The target is the (S)-ureidoglycine aminohydrolase cupin domain-containing protein, and the binder is a nanobody; residues are numbered sequentially along each chain shown.

Target sequence: MVKFDKKKPTQEELTKLGVKEWGTWTKEVSEFPWEYDSKETFYVLEGEAEIASEGETISFGPGDLVTCYSGLKCTWNVKKPIKKHYRFGD

Starting binder sequence: DVQLVESGGGSVQAGGSLRLSCAASGKTDSIIIMGWFRQAPGKEREGVAAGLRGGTKTYYADSVKGRFTVSLDNAENTVYLQMNSLKPEDTALYYCAAMEVRTFGRLKPEKYDYWGQGTQVTVSS

Backbone model:
């Protein structure tokens, strides 16, 4: 079962998704637990972070489009102050 | 810093309705969940309802489910609580609160980072 994934989207994909209309979230260097009871899709504008779950880790930075699926229990580790556009739900 | 300002409290007879509003200002980009709590005299503060920013997910205490509706206006950084079919036991000081990092306990007050001053709701029988 896929828990999270990452890709480098095209500008056309970002436009179709409406990423610029999504909310914005920022976080300082920190480490914290997180549980997803709804899917999140986010596009990283600045910074660097990792998400770790059950021995699997993904790292992401500017230009990455990341999806975290409902049911994911993880730890976020913000390595550089991050800024992202984000949306919960389908 | 984040500032939260509630409005819309007041007095109403049992069976009536009120709509609470809470406007967030300051560094709101870190907020992921906004919610409502209440505290009656001599009781502990309890979670009422909460909503996830950037989505439609909502959470309710059993005692208010079906009567209260929480909603968020992300463009205005505002959370609302529509309270219908009010009962005398709903009388309390209602607080708006916000959480930066989503962890567990969406209705647990110890998980919330920012709090408003509260707005009084009084329901007479």
């Amino acid at each position: 079962m896929v828990k999270f994934d990452k890709k480098k989207p095209t500008q056309e994909e970002l436009t179709k998704l409406g990423v610029k209309e999504w909310g914005t979230w920022t976080k300082e260097v920190s480490e914290f637990p997180w549980e997803y009871d709804s899917k999140e899709t986010f596009y990283v504008l600045e910074g660097e972070a990792e998400i770790a779950s059950e021995g699997e880790t993904i790292s992401f930075g500017p230009g990455d489009l990341v999806t975290c699926y409902s049911g994911l229990k993880c730890t976020w580790n913000v390595k550089k102050p991050i800024k992202k556009h984000y949306r919960f739900g389908d | 810093d984040v500032q939260l300002v509630e409005s819309g409290g007041g007095s109403v007879q049992a069976g009536g309705s009120l709509r609470l509003s809470c406007a967030a200002s300051g560094k709101t980009d870190s907020i992921i969940i906004m919610g409502w709590f209440r505290q009656a005299p001599g009781k502990e503060r309890e979670g009422v309802a909460a909503g996830l920013r950037g989505g439609t997910k909502t959470y309710y205490a059993d005692s208010v489910k079906g009567r209260f509706t929480v909603s968020l206006d992300n463009a205005e950084n505002t959370v609302y609580l529509q309270m219908n079919s009010l009962k005398p036991e709903d009388t309390a000081l209602y607080y708006c609160a916000a959480m930066e990092v989503r962890t567990f306990g969406r209705l647990k007050p110890e998980k919330y980072d920012y709090w408003g001053q509260g707005t009084q709701v009084t329901v007479s029988s």

The structures and binding outcomes described here all come from computation on predicted interfaces; nothing has been measured in the laboratory.

The first step makes two mutations in the starting design, S30T + L52N, and the binding call is much weakened relative to the incumbent, so the starting design stays. In that design, the backbone of the binder's Ser30, in CDR1, hydrogen-bonds to the target's Trp25, while the binder's Leu52, in CDR2, rests against the target's Phe88. With both mutations in place, the model no longer places the two proteins together reliably, so there are no new contacts to compare. One possible reason is that polar Asn52 is a poorer partner for an aromatic ring than greasy Leu52, but the two mutations cannot be separated.

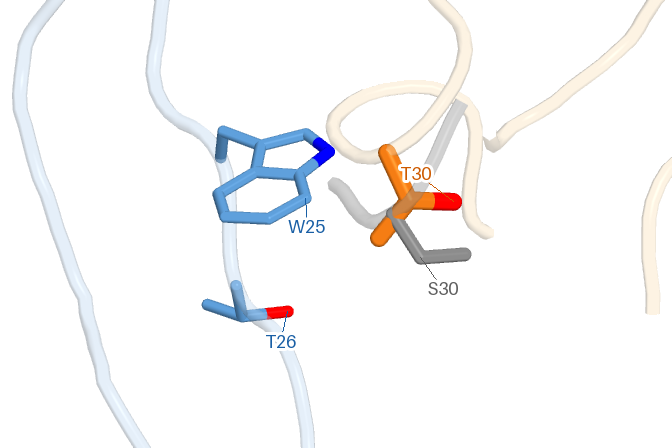
Close-up of S30T, with the old side chain in gray, the new one in orange, and the target's Trp25 and Thr26 in blue. These views use one predicted model apiece and draw its polar contacts as dashes; a bond that most other predictions lack is treated as absent in the text.

The next step tries D29L + R102N, and the pair appears to boost predicted binding by a large margin; the variant becomes the incumbent. In CDR1, Leu29 keeps the backbone pairing with the target's Thr26 that Asp29 had, and also touches the target's Thr24. In CDR3, Arg102 formed a salt bridge with the target's Asp37 and lay against its Trp34. Asn102 gives up the salt bridge, keeps Trp34 and pairs backbone to backbone with the target's Glu35. The lost charge may matter little because the binder's Arg106 also serves Asp37.

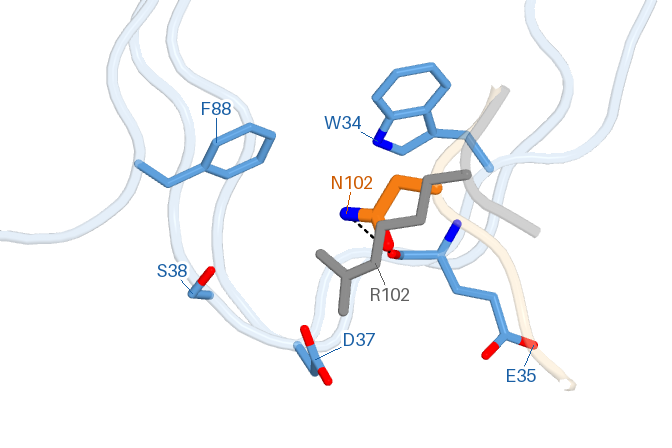
Close-up of R102N, with the target's Trp34, Glu35, Asp37, Ser38 and Phe88.

As for L29D + N102Y, the binder is predicted to end up binding about as well as before, and the incumbent is kept. Asp29 returns, and its side chain adds a hydrogen bond to the target's Thr26. Tyr102 keeps Trp34 and the backbone pairing with Glu35, reaches the target's Tyr36 and Phe88, and hydrogen-bonds to Asp37, while Ser30 loses its backbone bond to Trp25. This variant differs from the starting design only at position 102, yet it roughly matches the much stronger incumbent. That suggests replacing Arg102 can account for much of the previous gain, at least when the replacement is Tyr.

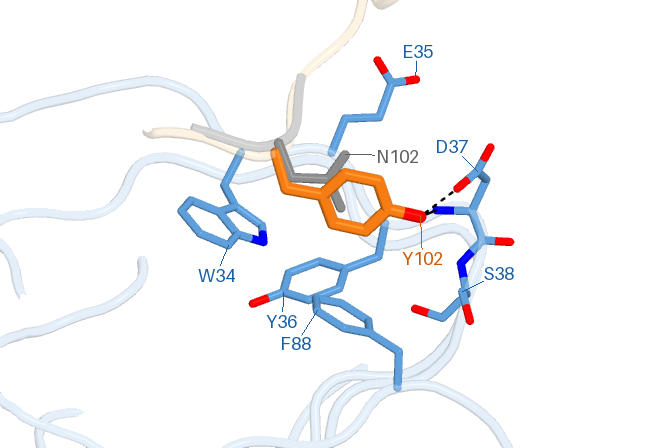
Close-up of N102Y, with the target's Trp34, Glu35, Tyr36, Asp37, Ser38 and Phe88.

Introducing L52W + G55K + F104Y into the binder is predicted to lower its affinity for the target sharply, and the incumbent stands. Before the change, Leu52 sits against the target's Phe88, Gly55 only grazes that same ring, and Phe104 has slight contact with the target's Glu35. Afterward the model again finds no dependable arrangement of the complex. Trp52 and Lys55 are both much larger than the residues they replace, so crowding in CDR2 is a plausible cause, though the step cannot say which of the three mutations does the harm.

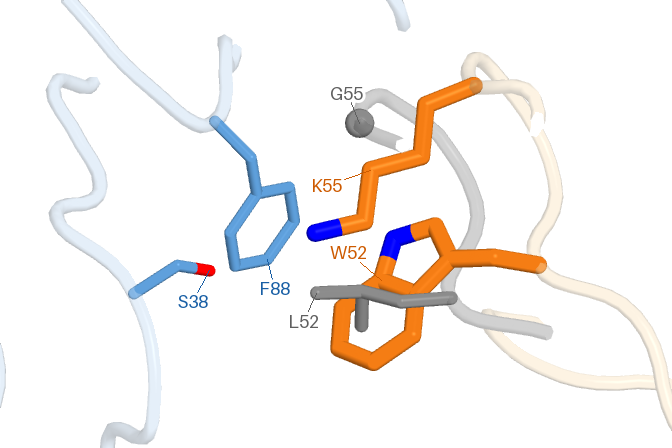
Close-up of L52W and G55K, with the target's Ser38 and Phe88.

Two CDR3 mutations follow, E100Q + F104N, with a binding call of improved relative to the incumbent; this variant is carried forward. Glu100 made a salt bridge with the target's Lys27, and its backbone hydrogen-bonded to Trp25. Gln100 keeps the backbone bond and lies along Lys27 without a charge pair. Asn104 settles against the target's Glu35 and hydrogen-bonds to it, where Phe104 had little contact. A polar amide suits an acidic neighbor better than a phenyl ring does, which may contribute, but the two mutations share the credit.

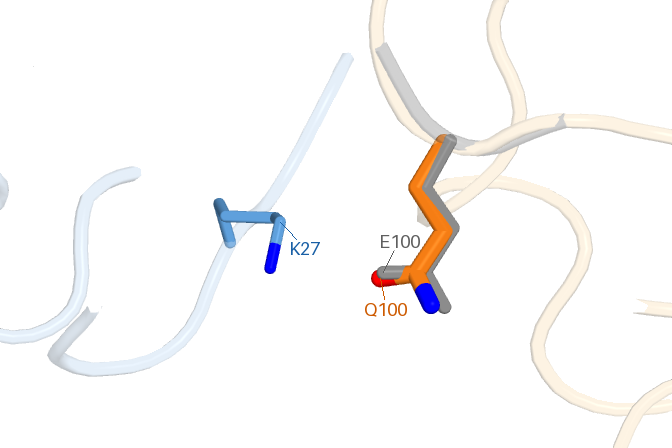
Close-up of E100Q, with the target's Lys27.

Per the model, L29I + K57R appears to compromise binding, and the incumbent is retained. Ile29 reproduces the contacts of Leu29 with the target's Thr24 and Thr26, including the backbone pairing. In CDR2, Lys57 merely lay against the target's Asp37, whereas Arg57 forms a salt bridge with it and hydrogen-bonds to its backbone. The binder's own Lys27 also gains a salt bridge with the target's Glu28. On paper the interface looks richer, so the contacts do not explain the predicted loss.

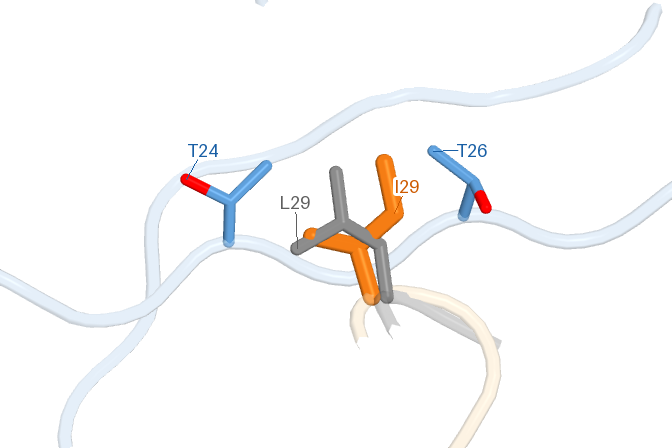
Close-up of L29I, with the target's Thr24 and Thr26.

As for L29D + I32L, the binder is expected to bind about as well as before, and the incumbent does not change. Asp29 again adds side-chain and backbone hydrogen bonds to the target's Thr26. Leu32 touches the same target residues as Ile32: Trp25, Trp34, Tyr86 and Phe88. Elsewhere, Gln100 gains contacts with Trp25 and Thr26, while Thr103 loses its contact with the target's Pro33. Leu and Ile are similar in size and equally greasy, which probably explains why this aromatic patch accepts either.

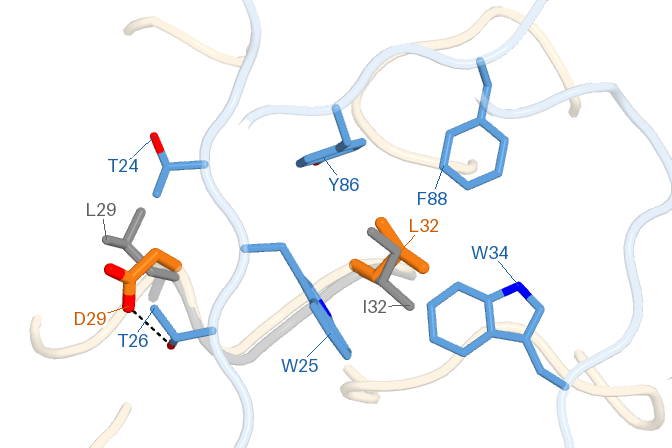
Close-up of I32L and L29D, with the target's Thr24, Trp25, Thr26, Trp34, Tyr86 and Phe88.

Introducing L52R + Y59L is predicted to lower the binder's affinity for the target by a large amount, so the incumbent remains. Arg52 keeps its place against Phe88 and adds a salt bridge with Asp37 and a hydrogen bond to the target's Ser38. Tyr59, also in CDR2, had touched Asp37 and hydrogen-bonded to it; Leu59 has no lasting contact with the target. Thr103 also loses Pro33, and Arg106 loses its bond to the backbone of Glu35. Leu has no hydroxyl with which to replace Tyr59's hydrogen bond, a likely part of the cost.

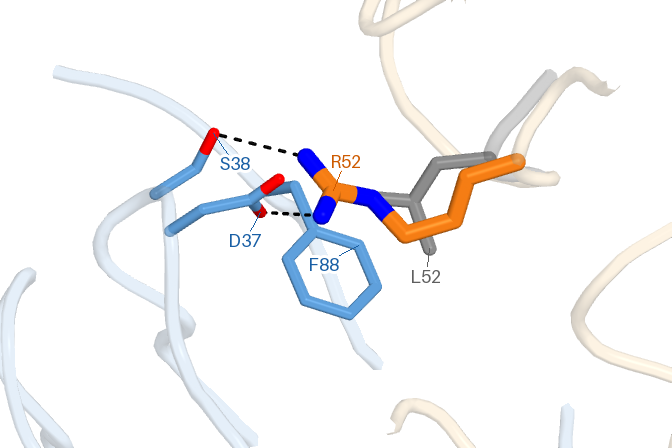
Close-up of L52R, with the target's Asp37, Ser38 and Phe88.

In the next step the mutations are N102G + R106W, both in CDR3, and the binding call is far weaker than that of the incumbent, which is kept. Gly102 retains the backbone pairing with Glu35 and gains a backbone bond to Trp34, but has no side chain to lay against that ring. Arg106 held Asp37 in a salt bridge and bonded to the backbone of Glu35; Trp106 hardly meets Asp37. Lys57 and Tyr59 lose their packing against Asp37 as well. Trp carries no charge to offer this acidic residue, which probably hurts, though the loss of Asn102 may also count.

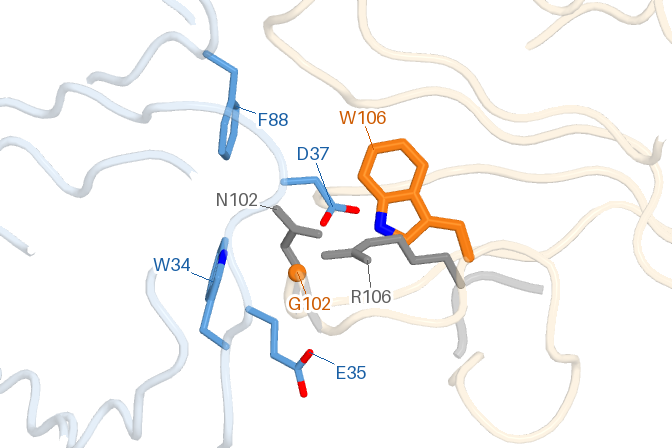
Close-up of N102G and R106W, with the target's Trp34, Glu35, Asp37 and Phe88.

Per the model, S30Y + Q100E appears to be neutral, and the incumbent is not replaced. Ser30 had only slight contact with Trp25 and Thr26. Tyr30 rests on Thr26, hydrogen-bonds to the target's Glu28 and forms a backbone bond to Trp25. Glu100 restores the salt bridge with the target's Lys27 in place of Gln100's looser contact, and keeps the backbone bond to Trp25. These additions bring no predicted benefit, and the contacts do not show why.

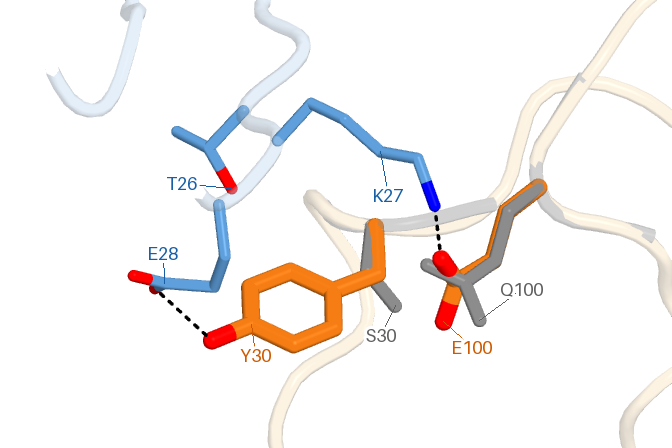
Close-up of Q100E and S30Y, with the target's Thr26, Lys27 and Glu28.

As for K57R + N102V, the binder is predicted to end up binding worse, and the incumbent holds. Arg57 once more makes a salt bridge with Asp37 and a bond to its backbone. Val102 keeps both the contact with Trp34 and the backbone pairing with Glu35 that Asn102 had. Around them, the backbone of Arg53 gains a bond to Tyr86, while Asn104 loses its hydrogen bond to Glu35. That lost bond may play a part, but the contacts give only a thin account of the result.

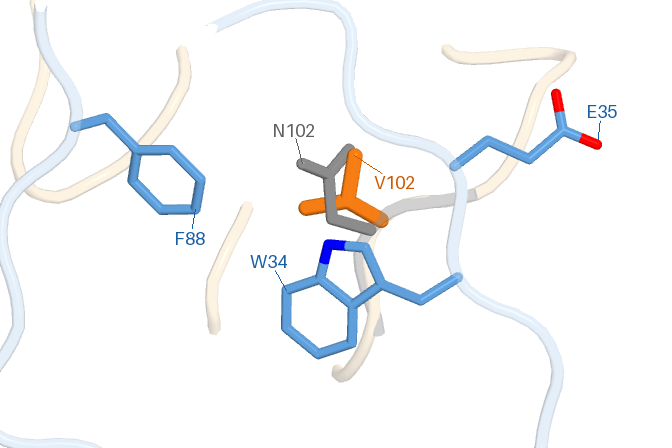
Close-up of N102V, with the target's Trp34, Glu35 and Phe88.

Introducing L29D + I31Y + Q100R into the binder is predicted to raise its affinity for the target, and this variant becomes the new incumbent. Asp29 keeps the contacts of Leu29 and adds hydrogen bonds to Thr26. Tyr31, like Ile31, has only slight contact with Trp25. Arg100 keeps the backbone bond to Trp25 and lies along the target's Lys27, an unfavorable neighbor of like charge, but it also forms a salt bridge with the target's Glu28. That opposite-charge pair may outweigh the repulsion, although the three mutations are not tested apart here.

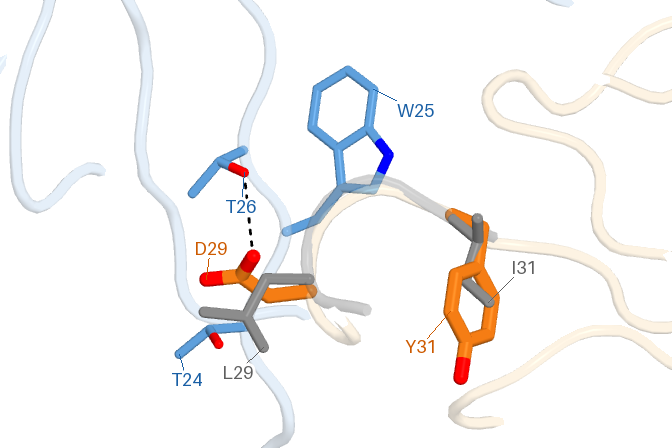
Close-up of L29D and I31Y, with the target's Thr24, Trp25 and Thr26.

The mutations L52K + K57H + V101N come next, and the binding call is greatly weakened relative to the incumbent, which stays in place. Lys52 still touches Phe88 and adds a salt bridge with Asp37 and a hydrogen bond to Ser38. His57 has far less contact with Asp37 than Lys57 had. In CDR3, Asn101 remains against the target's Phe32 and Trp34, as Val101 was, and hydrogen-bonds to the target's Lys27. Putting a polar side chain between two aromatic residues may be costly, but any of the three mutations could be responsible.

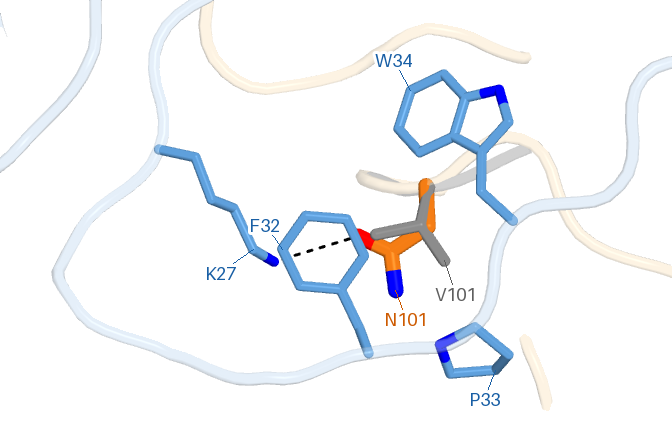
Close-up of V101N, with the target's Lys27, Phe32, Pro33 and Trp34.

Per the model, S30V + Y59K appears to compromise binding severely, and the incumbent is unchanged. Val30 has the same slight contact with Trp25 and Thr26 as Ser30. Lys59, by contrast, finds no stable partner, so Tyr59's packing and hydrogen bond at Asp37 disappear. Asn104 also loses its contacts with Glu35, and Arg106 its bond to the backbone of Glu35. Losing Tyr59 is the likelier cause, since position 30 hardly changes its contacts; a positive charge near Asp37 evidently does not guarantee a salt bridge.

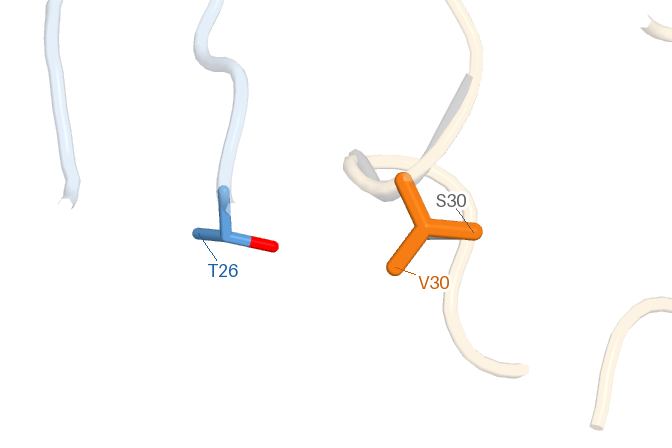
Close-up of S30V, with the target's Thr26.

As for Y31I + N104F, the binder is predicted to end up binding about as well as before, and the incumbent is kept. Ile31 has the same slight contact with Trp25 as Tyr31. Phe104 loses the side-chain hydrogen bond of Asn104, but its backbone now bonds to Glu35, and Arg106 gains a salt bridge with that same target residue. The new charge pair may make up for the lost bond.

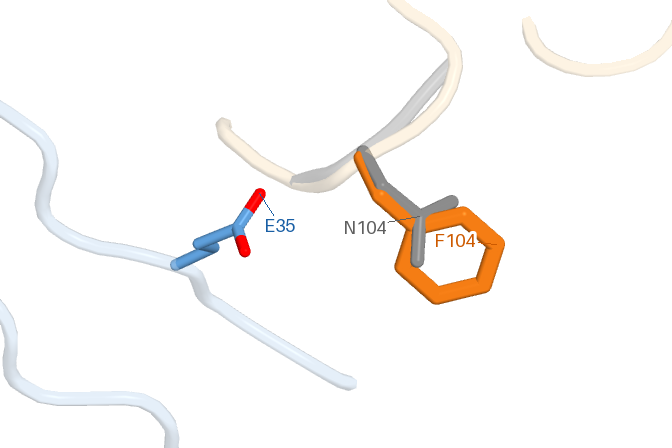
Close-up of N104F, with the target's Glu35.

Introducing L52M + R100A is predicted to lower the binder's affinity for the target greatly, so the incumbent is retained. Met52 still rests against Phe88. Ala100 keeps only the backbone bond to Trp25, losing the contact with the target's Lys27 and the salt bridge with Glu28. Arg53 and Asn102 pick up new hydrogen bonds, evidently without compensating. Ala's short, uncharged side chain cannot pair with Glu28, which probably matters, though L52M may add to the loss.

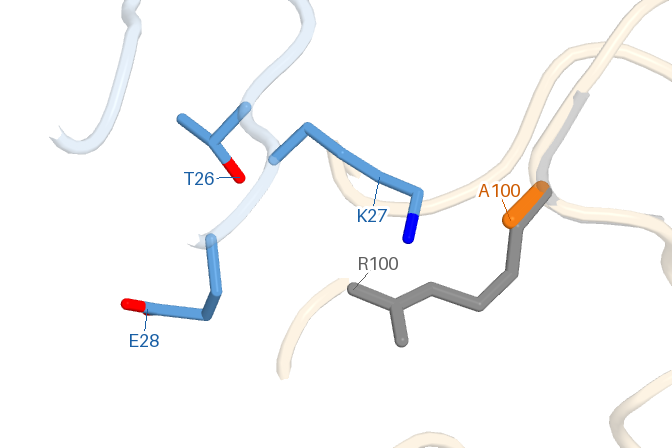
Close-up of R100A, with the target's Thr26, Lys27 and Glu28.

The best design is therefore the one reached with L29D + I31Y + Q100R. It differs from the starting design by I31Y + E100R + R102N + F104N, with Asp29 back in place, and is predicted to bind far better than that design.

Final binder sequence: DVQLVESGGGSVQAGGSLRLSCAASGKTDSYIIMGWFRQAPGKEREGVAAGLRGGTKTYYADSVKGRFTVSLDNAENTVYLQMNSLKPEDTALYYCAAMRVNTNGRLKPEKYDYWGQGTQVTVSS

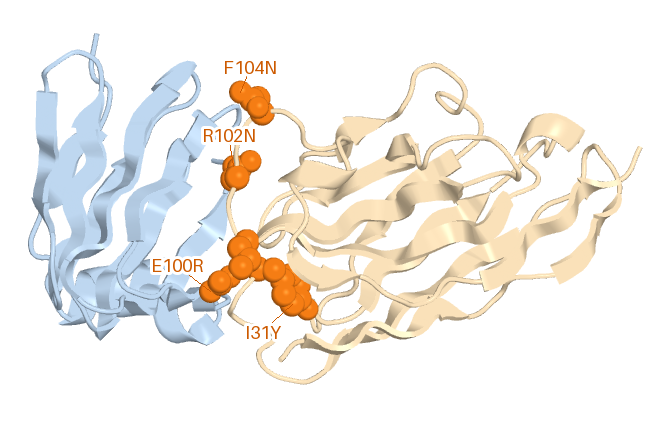
The whole final complex, with the target in pale blue, the binder in pale orange, and the side chains that differ from the start as orange spheres.

What this target wants, as far as the predictions show, is a binder that joins greasy contacts to well-placed polar ones. The target's aromatic patch favors a branched greasy residue at position 32, where Ile and Leu look interchangeable, and Val at 101. Leu52 belongs against Phe88: every replacement tried, whether polar, charged, bulky or merely Met, came in a much weaker variant, though never alone. Around the target's Asp37, the predictions favor keeping Tyr59, Arg106 and Lys57. Even Arg57, with its added salt bridge, appeared only in weaker variants, again always with a partner mutation.

Position 102 does not need a charge; Asn and Tyr both serve, while Gly and Val appeared in weaker combinations. Position 100 accepts Glu or Gln, and Arg, which can reach Glu28, is in the best design; Ala is best avoided. At 104, Asn offers Glu35 a hydrogen bond, but Phe can do about as well in the final setting. Positions 29, 30 and 31 look more forgiving, with Asp29 well suited to bonding with Thr26. The broadest caution is that an extra salt bridge or hydrogen bond is no promise of a better predicted binder, especially when it displaces a side chain that already fits.